# A nanobody against a Burkholderiaceae type VI secretion protein

The nanobody covers a mostly helical surface of a type VI secretion protein from Burkholderiaceae, where two helices and their connecting loop mix acidic and hydrophobic side chains.

Target sequence, possibly a single domain: MEVALMRTFVAGVALFVLSQAVAAAHSASMVEQQALLKRWALSRCLGKVYADAAVKRDAEATASIYLEAGIVPADAYSAVDQLATDYANRHYTGSIDSSFGTKKCIDLFDGKPLDHLTKRLVNPPRLRR

Starting nanobody: QVQLVESGGGLVQAGGSLRLSCAASGSTSDTLTTGWYRQAPGKQRELVATILLSGFTIYADSVKGRFTISRDNAKNTVYLQMNSLKPEDTAVYYCRHTTFVGGSLKYYWGQGTQVTVSS

Structure prediction before any mutation:
Amino acid sequence: MEVALMRTFVAGVALFVLSQAVAAAHSASMVEQQALLKRWALSRCLGKVYADAAVKRDAEATASIYLEAGIVPADAYSAVDQLATDYANRHYTGSIDSSFGTKKCIDLFDGKPLDHLTKRLVNPPRLRR
Amino acid sequence: QVQLVESGGGLVQAGGSLRLSCAASGSTSDTLTTGWYRQAPGKQRELVATILLSGFTIYADSVKGRFTISRDNAKNTVYLQMNSLKPEDTAVYYCRHTTFVGGSLKYYWGQGTQVTVSS
């Protein structure tokens, strides 16, 4: 009785600890997936705001790296690209002769709209993955 | 539209080699990446290797040093050379193209090819 109870208690604690480790790894994975998606958005934006073909190719290659590292469904990227396009098409003015393309893409990356969108996209309803 | 046909699967003993081919037809000019995925019975589909348009390659840790992805643009074909095969590599292997056109990202999958590694 006591030996069987101790074995059962130890086995139960080991299963609980393993369950906690899996949950923590899952949450860290979702944070990583959001970061990948935000970097993808930034890279897409940079590819839109510059005219130089070599710079555009570099930004697009960078975006592809973040795409392939991610596990989100393909339809998630359309919403993110639309938001990146909206920022890239903004009209910024200032005292210097610049379109401020880099600033637009930094504002996208640091902005709440992208943060909220990407957080929702990496954590969808369970039955609709 | 892109159509993909995998070939080169089969039965091989552990330590052996196979080369998978993914032949693409249709409108391939919008392809950003081509990758190999595998699914073993009762497991989720997982990335094996991918090659970007730039030629940059990504491998799963479990296959690094054993598998090599390559592309022949003249034949619109991507290859997966699989060396030092293990029973754990037994799965259906799928080719995937990723395209991005008109603000829409799409995945195109092949039918899959069976790889069986016997001990």

Numbering is sequential along each chain, and mutations are always in the nanobody. All structures and binding effects are computed predictions and may be mistaken. Each mutant is compared with the baseline, the best design so far.

## 1. L32K + L105V + Y107F

This mutant comes out ahead in the prediction and becomes the baseline. In CDR3, F107 gives up tyrosine's hydrogen bond to the target's V72 backbone but rests against L67, A74 and Y77, a patch that plausibly suits a nonpolar ring. V105 trades target A74 for W40, while K32 in CDR1 makes no lasting contact. Their separate contributions are unknown.

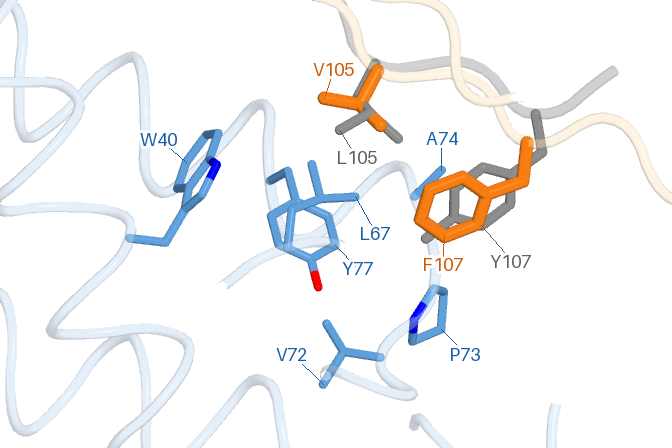
L105V + Y107F near target W40, L67, A74 and Y77, with old side chains gray, new ones orange and target residues blue. Dashes in these pictures mark polar contacts in a single prediction; the discussion ignores those that don't recur across predictions.

## 2. T50R + T98S + V105I + F107W

The prediction puts this mutant far behind. No reliable binding geometry emerges, so contacts cannot explain the loss. T50 in CDR2 lay against target E68, and V105 and F107 against the hydrophobic patch; larger replacements may crowd either site.

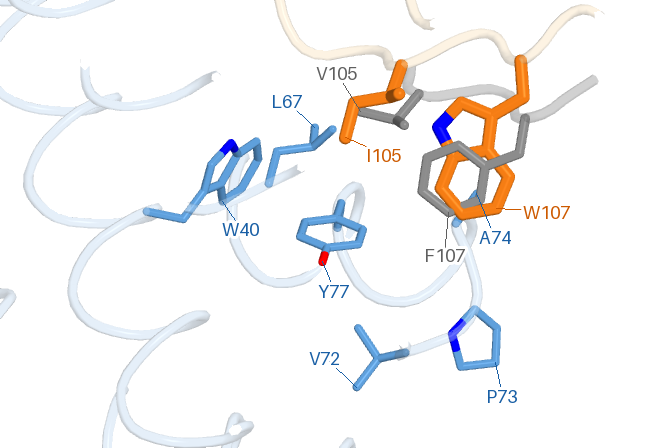
V105I + F107W near target W40, L67, A74 and Y77.

## 3. T33K

Alone, T33K comes out far behind in the prediction, with no trustworthy placement. The CDR1 threonine hydrogen-bonded to target E68. Lysine offers a complementary charge, but is probably too long for the space.

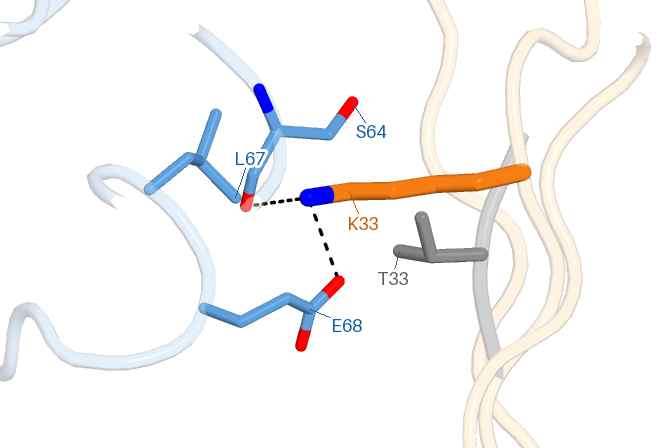
T33K near target S64, L67 and E68.

## 4. T98S

T98S comes out ahead in the prediction and is carried forward. This CDR3 serine keeps threonine's hydrogen bond to target E68 but loses its contact with L67. Nearby, the binder's K32 gains a salt bridge to target E60, and its T33 meets target S64. Removing a methyl group may let the loops settle differently.

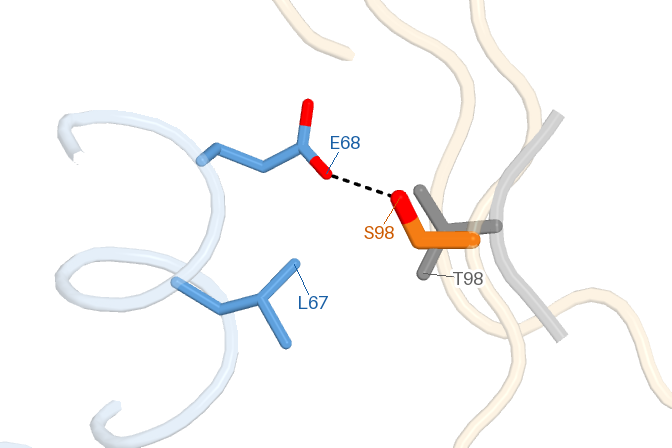
T98S beside target L67 and E68.

## 5. T33S + F100G

The pair finishes ahead in the prediction, giving a new baseline. S33 retains the hydrogen bond to target E68, while G100 abandons phenylalanine's contacts with target W40, R44 and E60. The binder's L52 and I58 now meet E68, and its G103 backbone bonds to target D81, although the K32 salt bridge and S98 hydrogen bond disappear. Smaller residues may allow a better fit, but neither mutation is isolated.

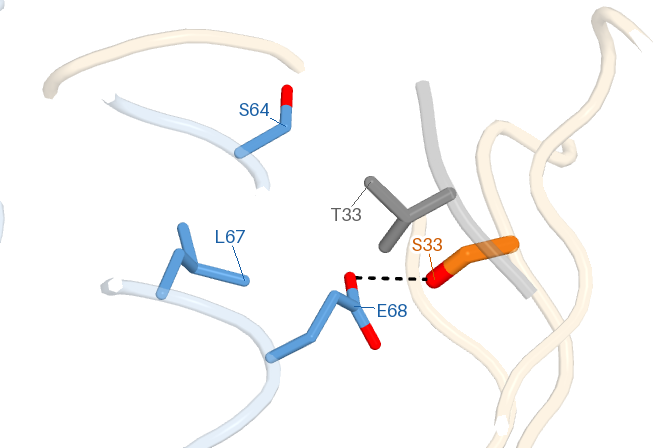
T33S near target S64, L67 and E68.

## 6. S54P + S98T + V101H

This combination comes out level in the prediction, so the baseline stays. H101 in CDR3 adds a hydrogen bond to target R44 and a contact with E60, without net benefit. Binder position 54 remains off the interface, and 98 only grazes it.

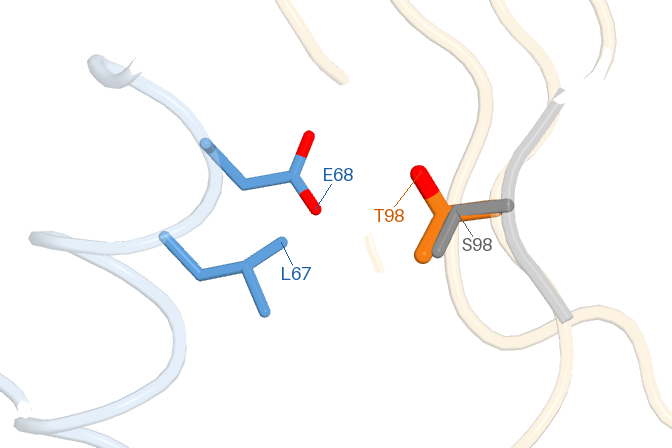
S98T beside target L67 and E68.

## 7. S33P + F107L

These mutations fall far behind in the prediction, and the nanobody shifts. Proline still touches target E68 but lacks serine's hydrogen-bonding hydroxyl. L107 keeps target A74 while losing the ring's contacts with L67, P73 and Y77. Either loss could be responsible.

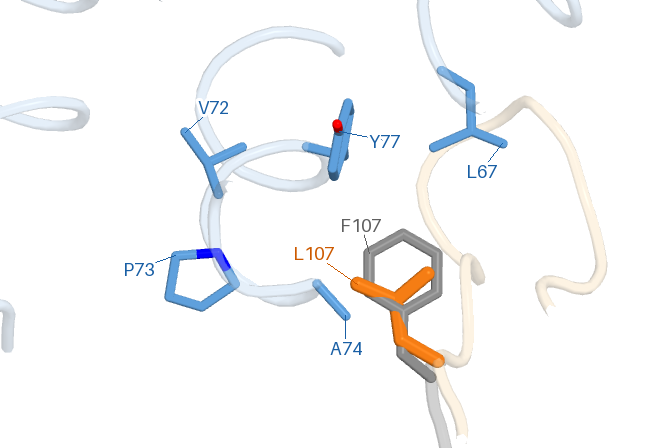
F107L near target L67, P73, A74 and Y77.

## 8. L53S + S98T

The prediction shows a tie, and the baseline stands. Position 53 in CDR2 has no persistent target contact with either side chain, and 98 still only brushes target L67 and E68.

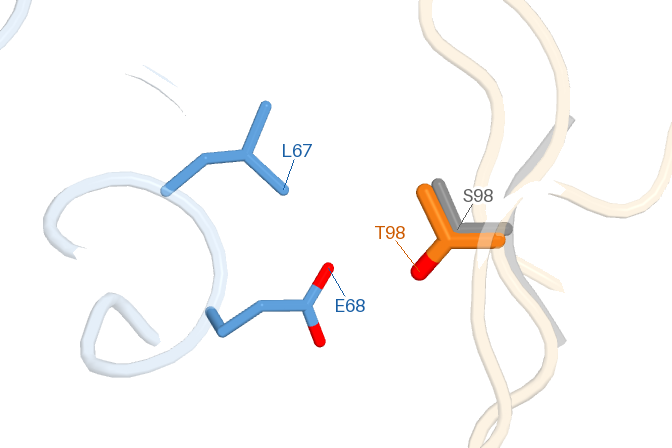
S98T alongside target L67 and E68.

## 9. R96L + G102Y + G103T + V105L

This CDR3 mutant lands far behind in the prediction and cannot be placed reliably. Leucine cannot replace R96's salt bridge to target E68, and replacing both glycines may constrain the loop that reaches target D81. The cause remains unresolved.

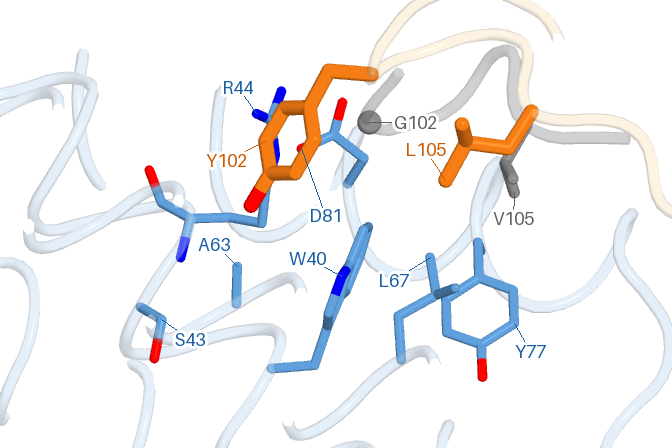
G102Y + V105L, overlaid on the baseline's pose, near target W40, R44, L67 and Y77.

## 10. S33Y + G103F + V105L

In the prediction, this mutant comes out far behind. Y33 spreads across target S64, L67 and E68 but loses the E68 hydrogen bond. F103 touches target S78 instead of bonding to D81, while L105 keeps valine's partners. The added bulk seems a poor exchange for those polar contacts.

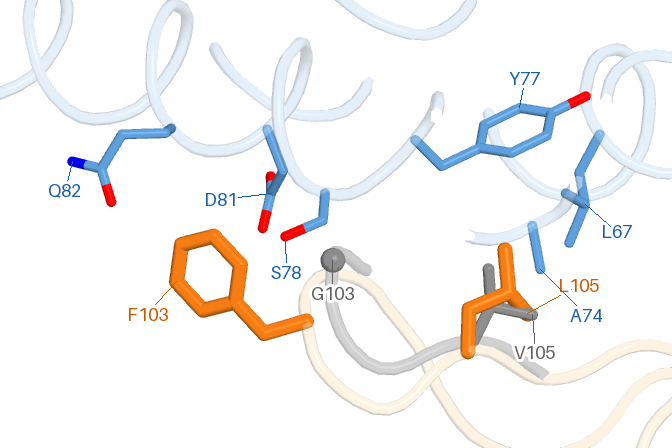
G103F + V105L near target L67, Y77, S78 and D81.

## 11. S98T

By itself, S98T comes out even in the prediction and is not kept. Both residues merely skim target L67 and E68. Serine's earlier advantage apparently depended on its surroundings before T33S + F100G.

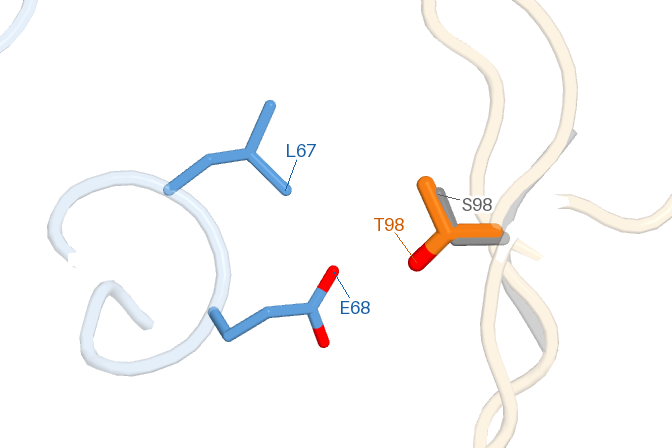
S98T next to target L67 and E68.

## 12. K32H + L53S + S98T + V101H

This mutant moves ahead in the prediction and becomes the baseline. Where lysine had no stable partner, H32 hydrogen-bonds to target S64 and leans on L67, fitting for a ring with polar atoms. The other mutated residues make no lasting contact and appeared in earlier ties. K32H is thus the likeliest contributor, though it is not tested alone.

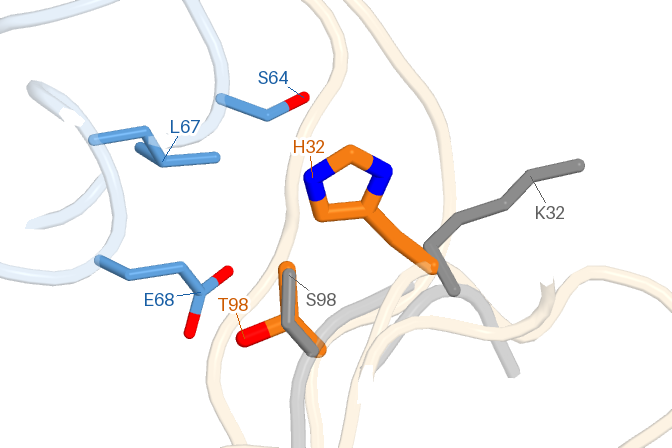
K32H + S98T near target S64, L67 and E68.

## 13. L52K + I58Q + R96A + F107L

The mutant trails far behind in the prediction and binds in a different modelled position. A96 loses arginine's salt bridge to target E68 and hydrogen bond to the G70 backbone, while L107 reaches only target A74 and D75. K52 and Q58 swap side-chain packing for hydrogen bonds to the target backbone, which apparently fail to compensate.

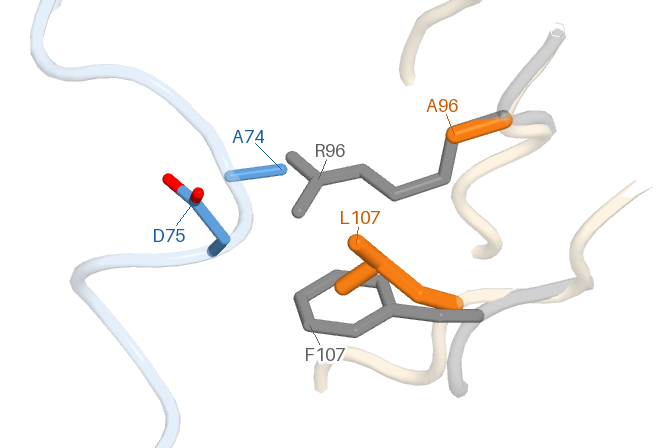
F107L + R96A, with the old binder overlaid on the new pose, near target A74 and D75.

## 14. G102W + G103F

This pair comes out behind in the prediction. W102 gains broad contact with target W40, R44, A63, S64 and L67, but F103 loses the backbone bond to D81. The binder's H32, V105 and F107 also shed contacts, suggesting that bulk here disturbs the neighboring fit.

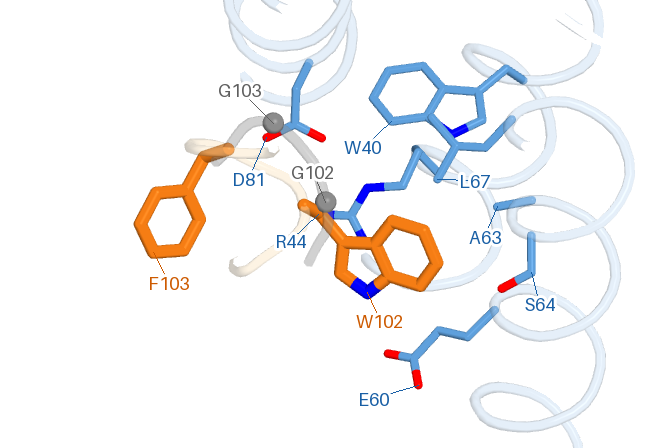
G102W + G103F near target W40, R44, L67 and D81.

## 15. S33T + G102Q + G103I + K106T

The prediction leaves this mutant far behind. Q102 reaches target R44, and I103 touches D81 without glycine's backbone bond. The binder's T33 and T50 no longer hydrogen-bond to target E68, though T98 does, and H32 loses its contacts. Position 106 was already marginal. Earlier baselines accommodated T33, so the glycine replacements are more suspect.

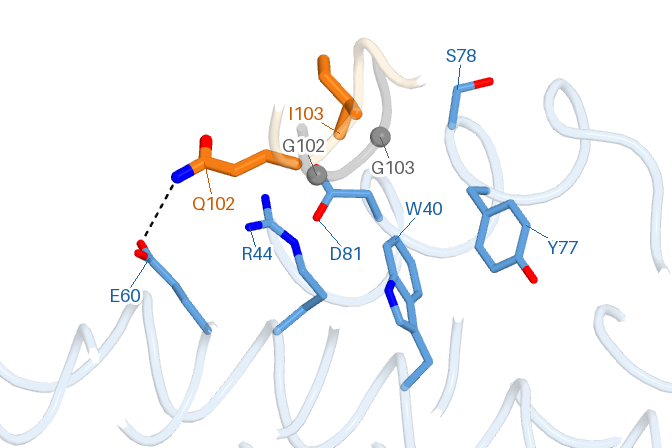
G102Q + G103I near target R44, S78 and D81.

## 16. S33R + V105I + F107M

Together these come out far behind in the prediction. R33 forms a salt bridge with target E68, but neighboring H32 loses target S64 and L67, possibly through crowding. I105 keeps valine's partners, whereas M107 lacks the ring's contacts with target L67 and P73.

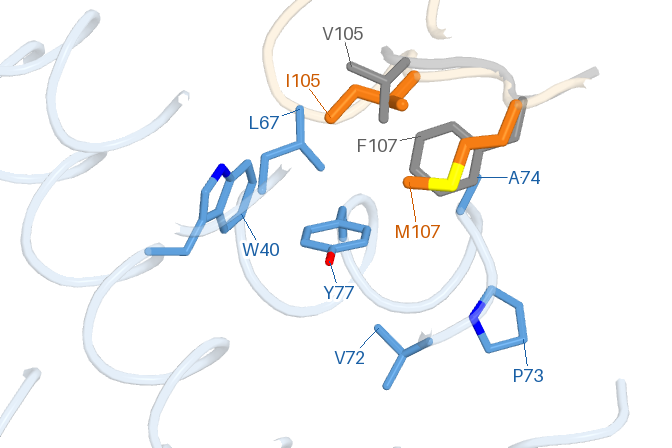
V105I + F107M near target L67, P73, A74 and Y77.

## 17. R96F + G103N + F107W

This mutant ends far behind in the prediction, without a dependable binding geometry. It removes the charge facing target E68, replaces the glycine bonded to D81 and enlarges the ring on the hydrophobic patch. The effects cannot be separated.

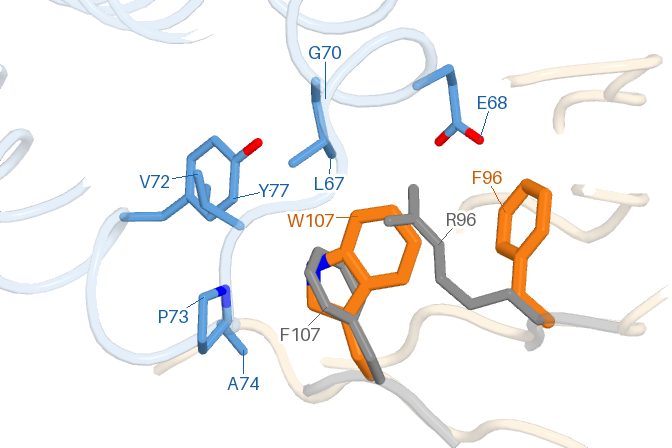
R96F + F107W, overlaid on the baseline's pose, near target L67, E68, G70 and Y77.

## The best design and what the target wants

Mutant 12 is the best design, far ahead of the start in the prediction, with a confidently modelled interface. Its net mutations are L32H + T33S + L53S + F100G + V101H + L105V + Y107F.

Final sequence: QVQLVESGGGLVQAGGSLRLSCAASGSTSDTHSTGWYRQAPGKQRELVATILSSGFTIYADSVKGRFTISRDNAKNTVYLQMNSLKPEDTAVYYCRHTTGHGGSVKFYWGQGTQVTVSS

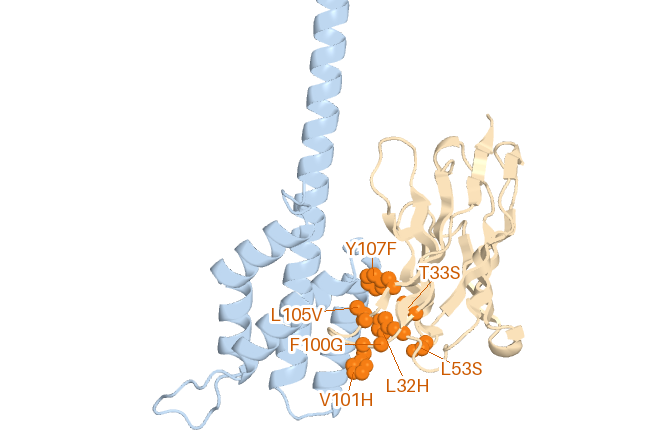
The final complex, with the target pale blue, the binder pale orange and side chains that differ from the start as orange spheres.

The predictions favor surrounding target E68 with polar partners: the binder's R96 for a salt bridge, a small hydroxyl residue at 33, and T50 and framework Y37 for further hydrogen bonds. The binder's L52 and I58 pack alongside, while H32 bridges target S64 and L67.

On the patch formed by target L67, P73, A74 and Y77, they favor compact valine at binder position 105 and phenylalanine at 107. They also favor glycines at 102 and 103, with the 103 backbone reaching target D81. Binder positions 53, 54 and 101 appear tolerant, as does 98 between serine and threonine.

The predictions disfavor long or bulky residues at 33, side chains on that glycine pair, and replacing R96 or F107, although only T33K is isolated among these. Extra contacts or complementary charges do not seem to pay when they displace this arrangement.